The binder covered a largely helical face of the Xre/MbcA/ParS-like antitoxin toxin-binding domain from the Pseudomonas syringae group, where small and hydrophobic side chains lay among charged ones and a short loop joined neighboring helices.

Target sequence: MVASERVDRVAIIASHALRVLETPERAGKWLITRNTALGGHTPLHLCDTAIGSAQVHQALEACVRT

Starting nanobody (VHH): QVQLVESGGGVVQPGRSLRLSCAASGSIGGIVVMGWYRQAPGKQRELVASITRRGTVINYADSVKGRFTISRDNSKNTMYLQMNSLKPEDTAVYYCYAIKIGEYDEYPGGRPSYWGQGTQVTVSS

Residues are numbered sequentially along each chain, not by an antibody scheme. All structures and outcomes here were computed, and none was confirmed by experiment.

At the start, the nanobody's CDR1 and CDR2 lay along the target helix running through V7, A11 and S15. CDR3 and framework residues Y37 and W115 gathered around target P24, at the start of the next helix. Each variant was made from the incumbent, the best design up to that point, and compared with it.

The variant with R54Q, N59G and P112V was predicted to bind worse. In CDR2, R54 had formed a salt bridge with target D8, while N59 had hydrogen-bonded to target S15 and rested against R19. Glutamine lacks the charge and glycine the side chain for those roles, which may explain the result, but the variant could not be placed reliably on the target.

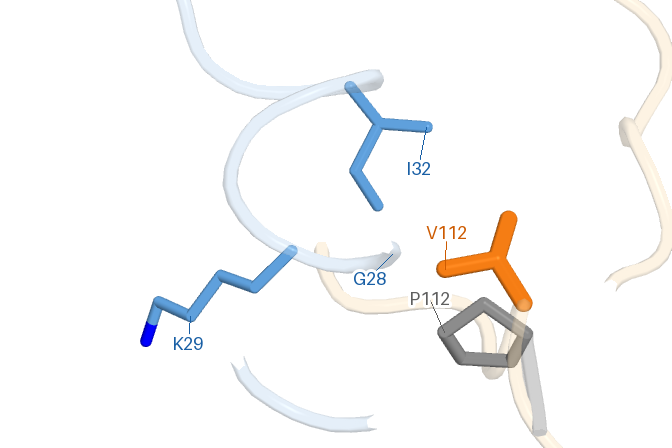
P112V beside target G28, K29 and I32, with the old side chain gray, the new one orange and target residues blue. Here and below, any dashes link polar atoms that lie close in one sampled model; a bond that most other predictions lack is treated as absent in the text.

P112T alone improved predicted binding and gave a new incumbent. Like proline, this CDR3 threonine sat against target G28, where the lack of a side chain lets a partner approach the helix closely. Binder I99 now also reached target L18, and binder S113 reached target E25, suggesting that removing the rigid proline let the loop settle.

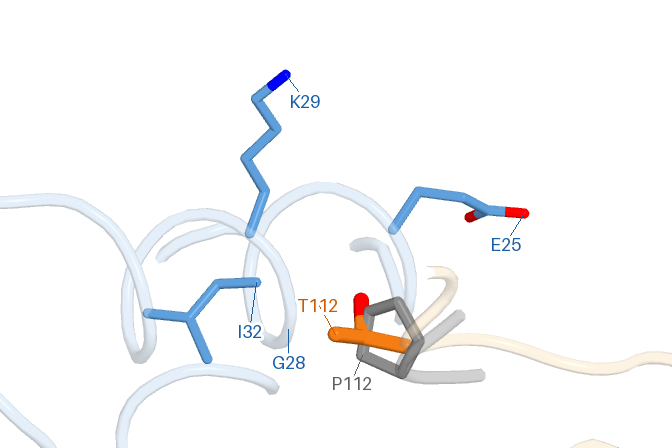
P112T with target E25, G28, K29 and I32.

Combining T56V, N59F and S113R put the design far behind in the prediction, with no dependable pose. Binder T56 had only grazed target I12, so the other changes were likelier causes. Phenylalanine could not keep N59's hydrogen bond to target S15, and arginine brought bulk where a small serine had met target P24 and E25.

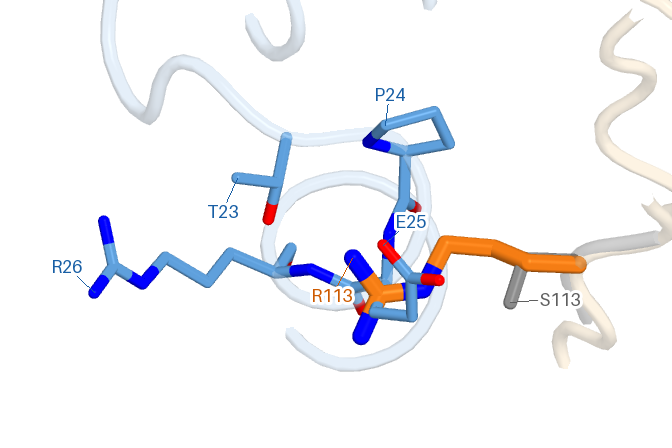
S113R laid onto the incumbent's pose, near target T23, P24, E25 and R26.

T52S, T56V and T112V together were expected to hurt badly. Binder T52 had lain against target A11, and T112 against target G28. The changes were modest, removing a methyl group at 52 and replacing hydroxyls with methyls at 56 and 112, and without a trustworthy pose the size of the drop went unexplained.

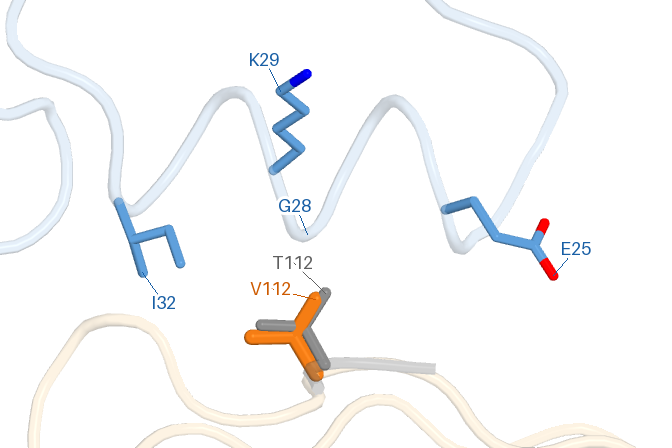
T112V with target E25, G28, K29 and I32.

Predicted binding fell sharply with V33R, T52L and S113K. Binder V33 in CDR1 had covered target A14 and S15, a patch with no charge to balance an arginine. All the replacements were larger than the originals, so crowding was plausible, though the complex was too uncertain to show it.

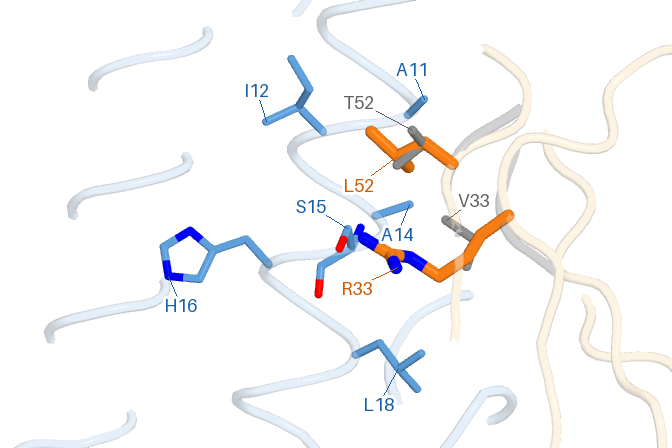
V33R and T52L laid onto the incumbent's pose, near target A11, A14, S15 and L18.

A variant carrying R54Y, I101R and S113Q was also predicted to bind much worse, and its position was unresolved. Binder I101 in CDR3 had nestled among target V10, L31 and L44, a hydrophobic cluster likely to disfavor a charge. Tyrosine at 54 also ruled out the salt bridge to target D8.

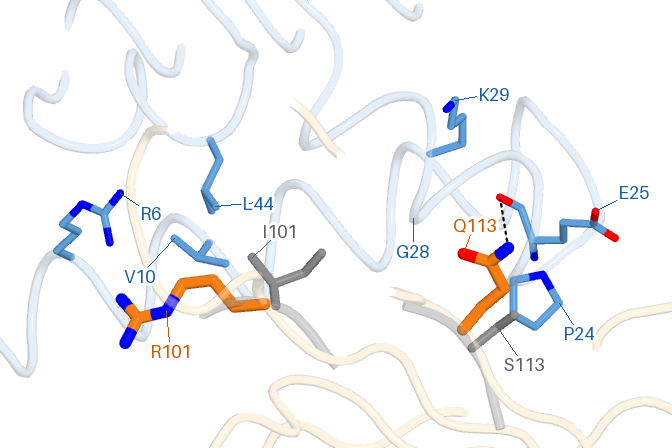
I101R and S113Q with target V10, P24, E25 and L44.

V32F, T112S and S113T came out far behind in the prediction. Binder V32 had met target A11, where a phenyl ring may have been too large, while the CDR3 changes shifted bulk beside target G28 and P24. No credible pose emerged to separate these effects.

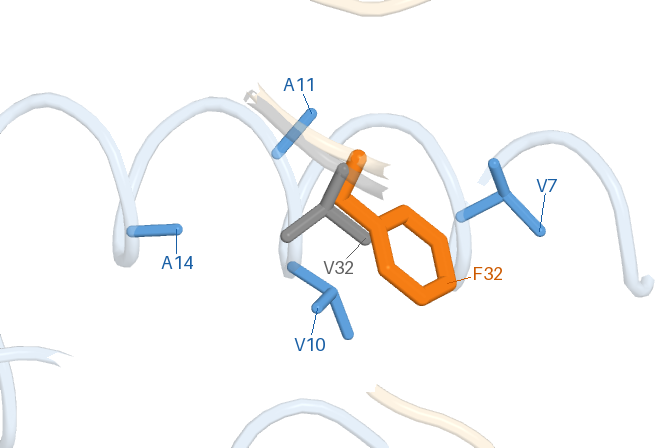
V32F with target V7, V10, A11 and A14.

With R54A, T56M and Y97R, predicted binding was greatly reduced and the docking was uncertain. The ring of binder Y97 had spanned target L18 and P24, nonpolar surfaces that probably suit an aromatic better than an arginine. Alanine at 54 again removed the partner of target D8.

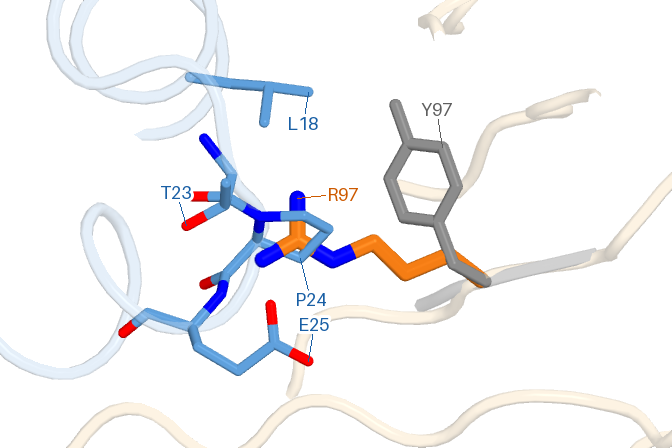
Y97R laid onto the incumbent's pose, near target L18, T23, P24 and E25.

V33L, Y104D and T112P were expected to hurt as a set. The longer L33 kept target A14 and S15 and added L18, while position 104 had no lasting contact either way. The restored proline touched target G28 and I32, but binder I99 lost target L18 and binder V57 lost target I12. Undoing the earlier gain at 112 may have accounted for the decline.

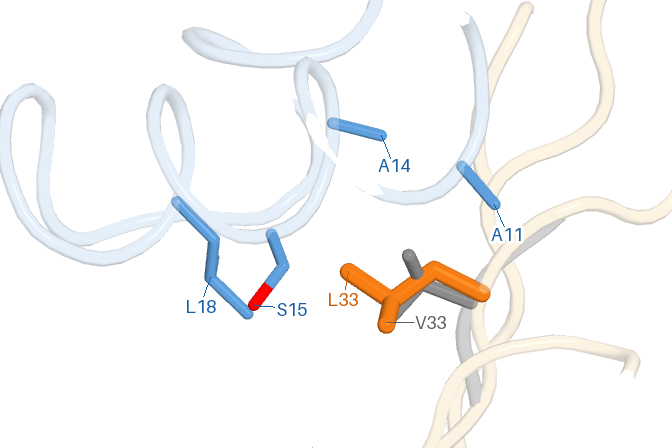
V33L with target A11, A14, S15 and L18.

The T52L, R53G and G102Y variant was predicted to bind worse. Binder L52 still met target A11, but glycine at 53 gave up target V7, and Y102 only brushed target L44. Binder E103 gained a salt bridge to target R6, yet V33 and N59 lost their hold on target S15, and V57 left target I12. CDR2 appeared to sit less well on the helix.

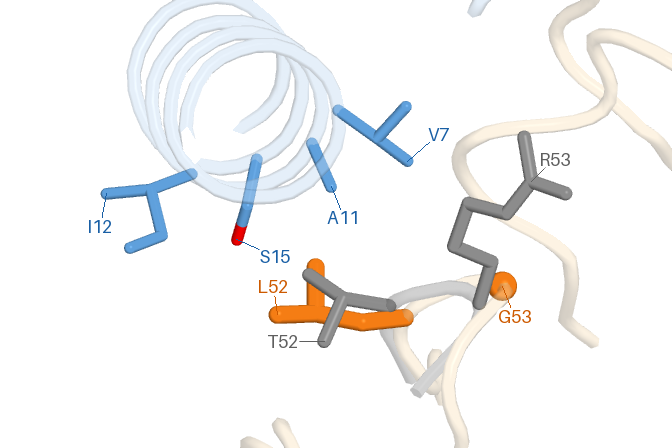
T52L and R53G with target V7, A11, I12 and S15.

T52S, N59Q and T112A caused a large drop in predicted binding. Binder A112 stayed on target G28, but S52 scarcely reached target A11, and the longer Q59 hydrogen-bonded to the backbone of target S15. Binder V33 lost target A14 and S15, and binder V32 moved from target A11 to V10. New CDR2 contacts with target D8 and A11 apparently did not compensate for this shift.

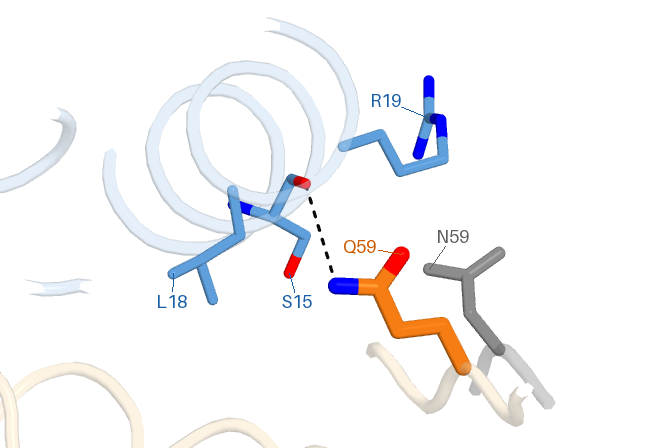
N59Q with target S15, L18 and R19.

S50G, T56I and N59D came out behind in the prediction. Binder positions 50 and 56 lost their faint contacts. Aspartate at 59 might have seemed a match for target R19, but it hardly touched that residue, and the hydrogen bond to target S15 disappeared. Binder V32 and V33 slipped as in the previous variant, again suggesting a disturbed fit along the helix.

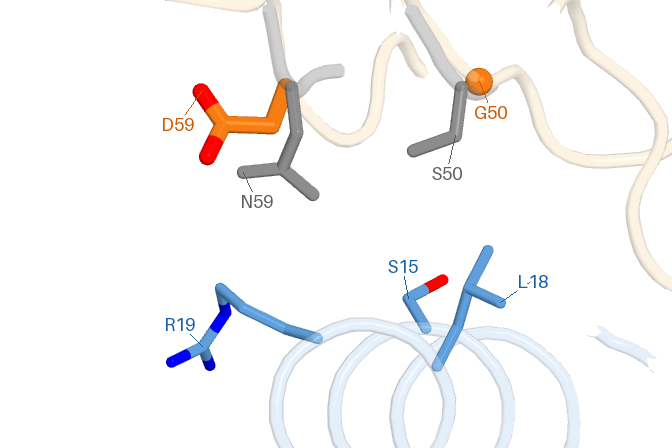
N59D and S50G with target S15, L18 and R19.

Predicted binding was reduced by D105A, Y107F and T112A. Binder positions 105 and 107 had only skimmed target I32. Alanine at 112 still met target G28, but the contacts gained with threonine, from binder I99 to target L18 and binder S113 to target E25, were both lost. This was consistent with T112 supporting its neighbors.

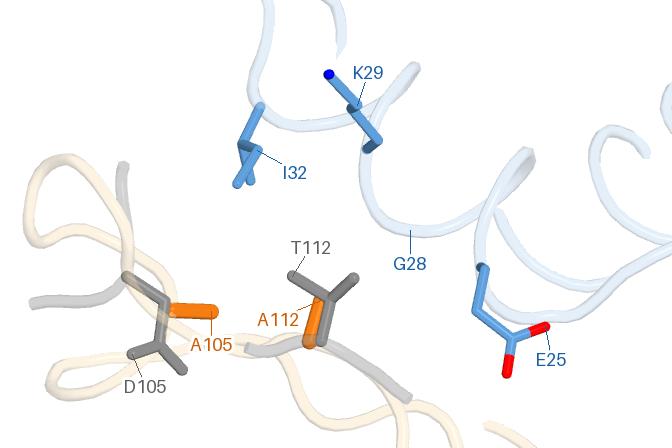
T112A and D105A with target E25, G28, K29 and I32.

V32L alone left predicted binding essentially unchanged, and the incumbent stayed. The leucine spread from target A11 onto V10 and A14, while binder I101 lost target V10. It seemed to take over surface that the binder already covered.

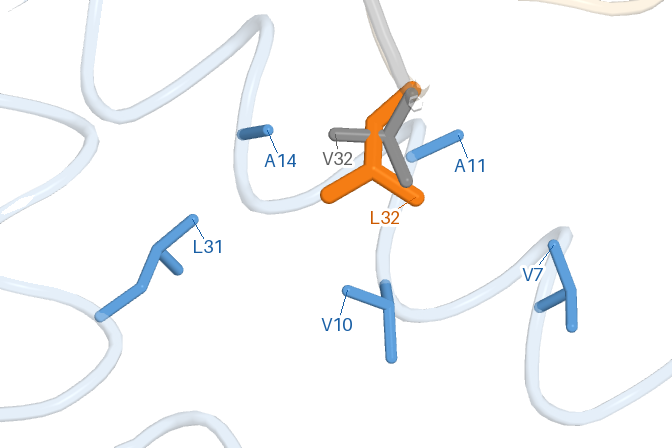
V32L with target V7, V10, A11, A14 and L31.

The variant with R53V, D105M and S113A was predicted to bind better and became the incumbent. Methionine at 105 lay against target I32 and L44, hydrophobic partners that plausibly suited it better than aspartate. Binder A113 kept target P24 and E25, while V53 had only a light touch on target V7. The new nonpolar contact was a possible source of the gain, but no change was tested alone.

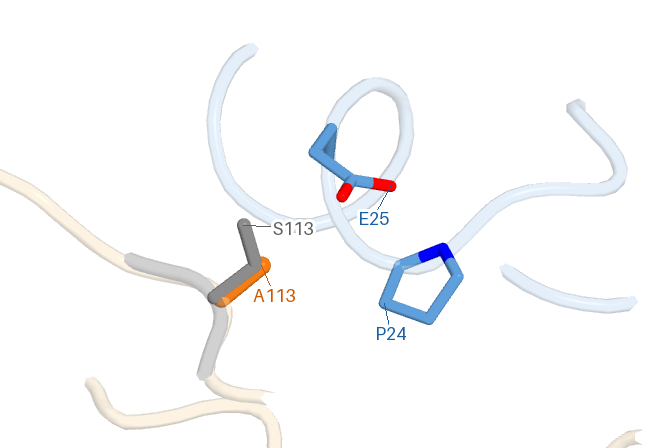
S113A with target P24 and E25.

I99S, M105V and G110W were expected to hurt severely, and the variant found no reliable placement. Binder I99 had pressed on target P24, and M105 on target I32 and L44. Shortening both probably removed hydrophobic cover, while tryptophan added considerable bulk at a CDR3 glycine near target I32.

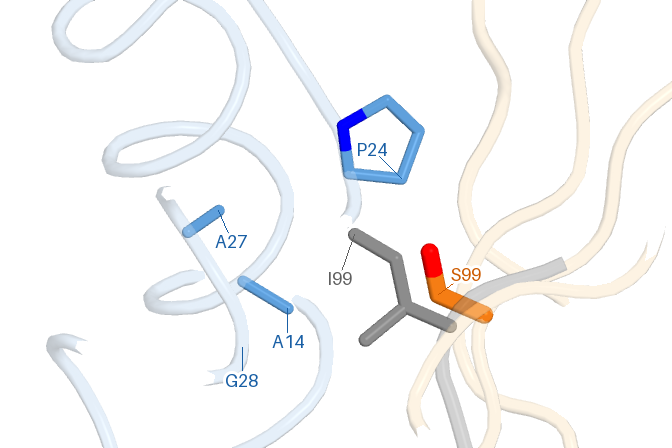
I99S with target A14, P24, A27 and G28.

V33L, V57D and G109D came out ahead in the prediction, and all were carried forward. Binder L33 again added target L18 to A14 and S15, and framework L47 now reached that leucine too. Binder D57 traded valine's contact with target I12 for a hydrogen bond to target S15, while D109 had no persistent contact. Either interface change could have contributed, and the earlier setback with V33L had involved different accompanying changes.

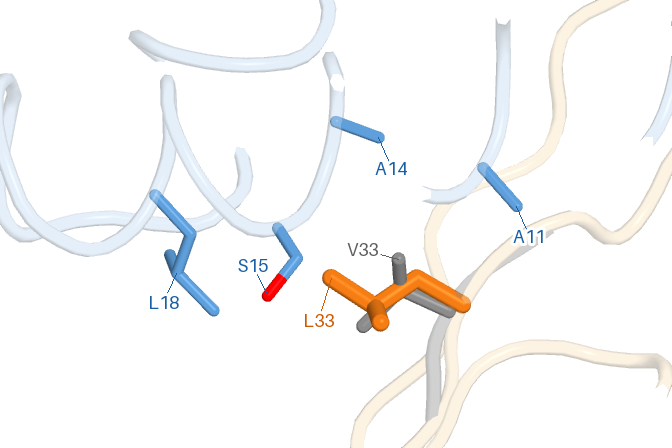
V33L with target A11, A14, S15 and L18.

I28V, Y107D and G110E made no appreciable difference to predicted binding and were not kept. None of these binder positions had been in steady contact, and the new acidic side chains merely grazed target I32, consistent with a peripheral location.

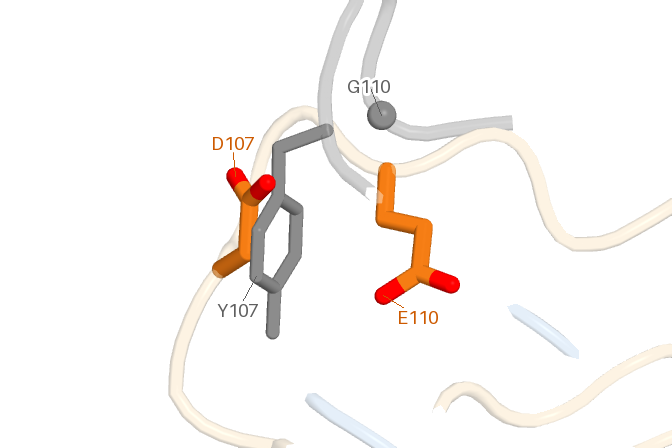
Y107D and G110E, with the old binder laid onto the new pose and no target residue close enough to draw.

V32I, I99G and I101Y were predicted to bind far worse, with no convincing pose. The change at binder 32, beside target A11, was conservative. More likely causes were glycine at 99, which left no side chain for target P24, and tyrosine at 101, which may not have fitted among target V10, L31 and L44.

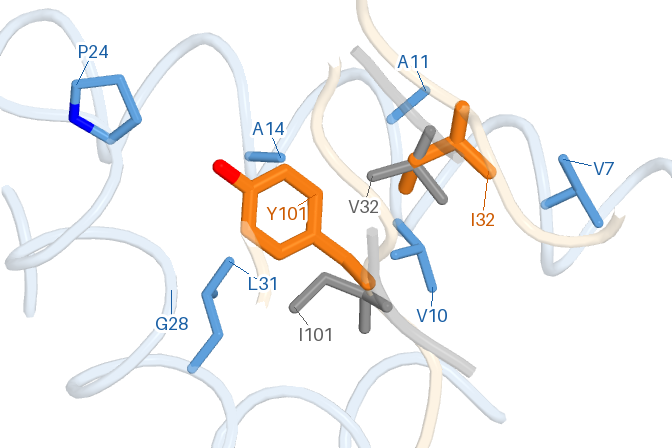
I101Y and V32I with target V10, A11, A14 and L31.

The best design overall carried V33L, R53V, V57D, D105M, G109D, P112T and S113A. It was predicted to bind far better than the start, with a confidently modelled interface.

Final nanobody: QVQLVESGGGVVQPGRSLRLSCAASGSIGGIVLMGWYRQAPGKQRELVASITVRGTDINYADSVKGRFTISRDNSKNTMYLQMNSLKPEDTAVYYCYAIKIGEYMEYPDGRTAYWGQGTQVTVSS

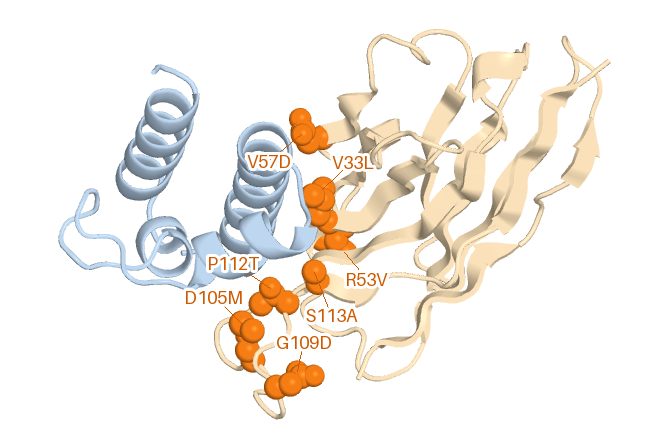
The whole final complex, with the target pale blue, the binder pale orange and side chains that differ from the start as orange spheres.

The predictions favored a hydrophobic center with polar anchors around it. Binder L33, Y37, L47 and Y97 covered target L18, while Y37, Y97, I99, A113 and W115 surrounded target P24. Binder I101 fitted among target V10, L31 and L44, and V32 and T52 lay on target A11. The anchors were salt bridges from binder R54 to target D8 and binder E103 to target R6, and hydrogen bonds from binder D57 and N59 to target S15, binder Y37 to the target's E22 backbone, and binder W115 to target E25. Threonine at binder 112, opposite target G28, was the only change shown to help on its own, and alanine or serine suited 113. Methionine at 105 came with a gain, although its contacts did not persist in the final model.

The predictions argued against replacing binder R54, N59 or T52, shrinking I99, putting arginine at 33, 97 or 101, adding an aromatic ring at 32 or 101, or enlarging 113. Those warnings all came from combined changes, so they were less certain for any one position.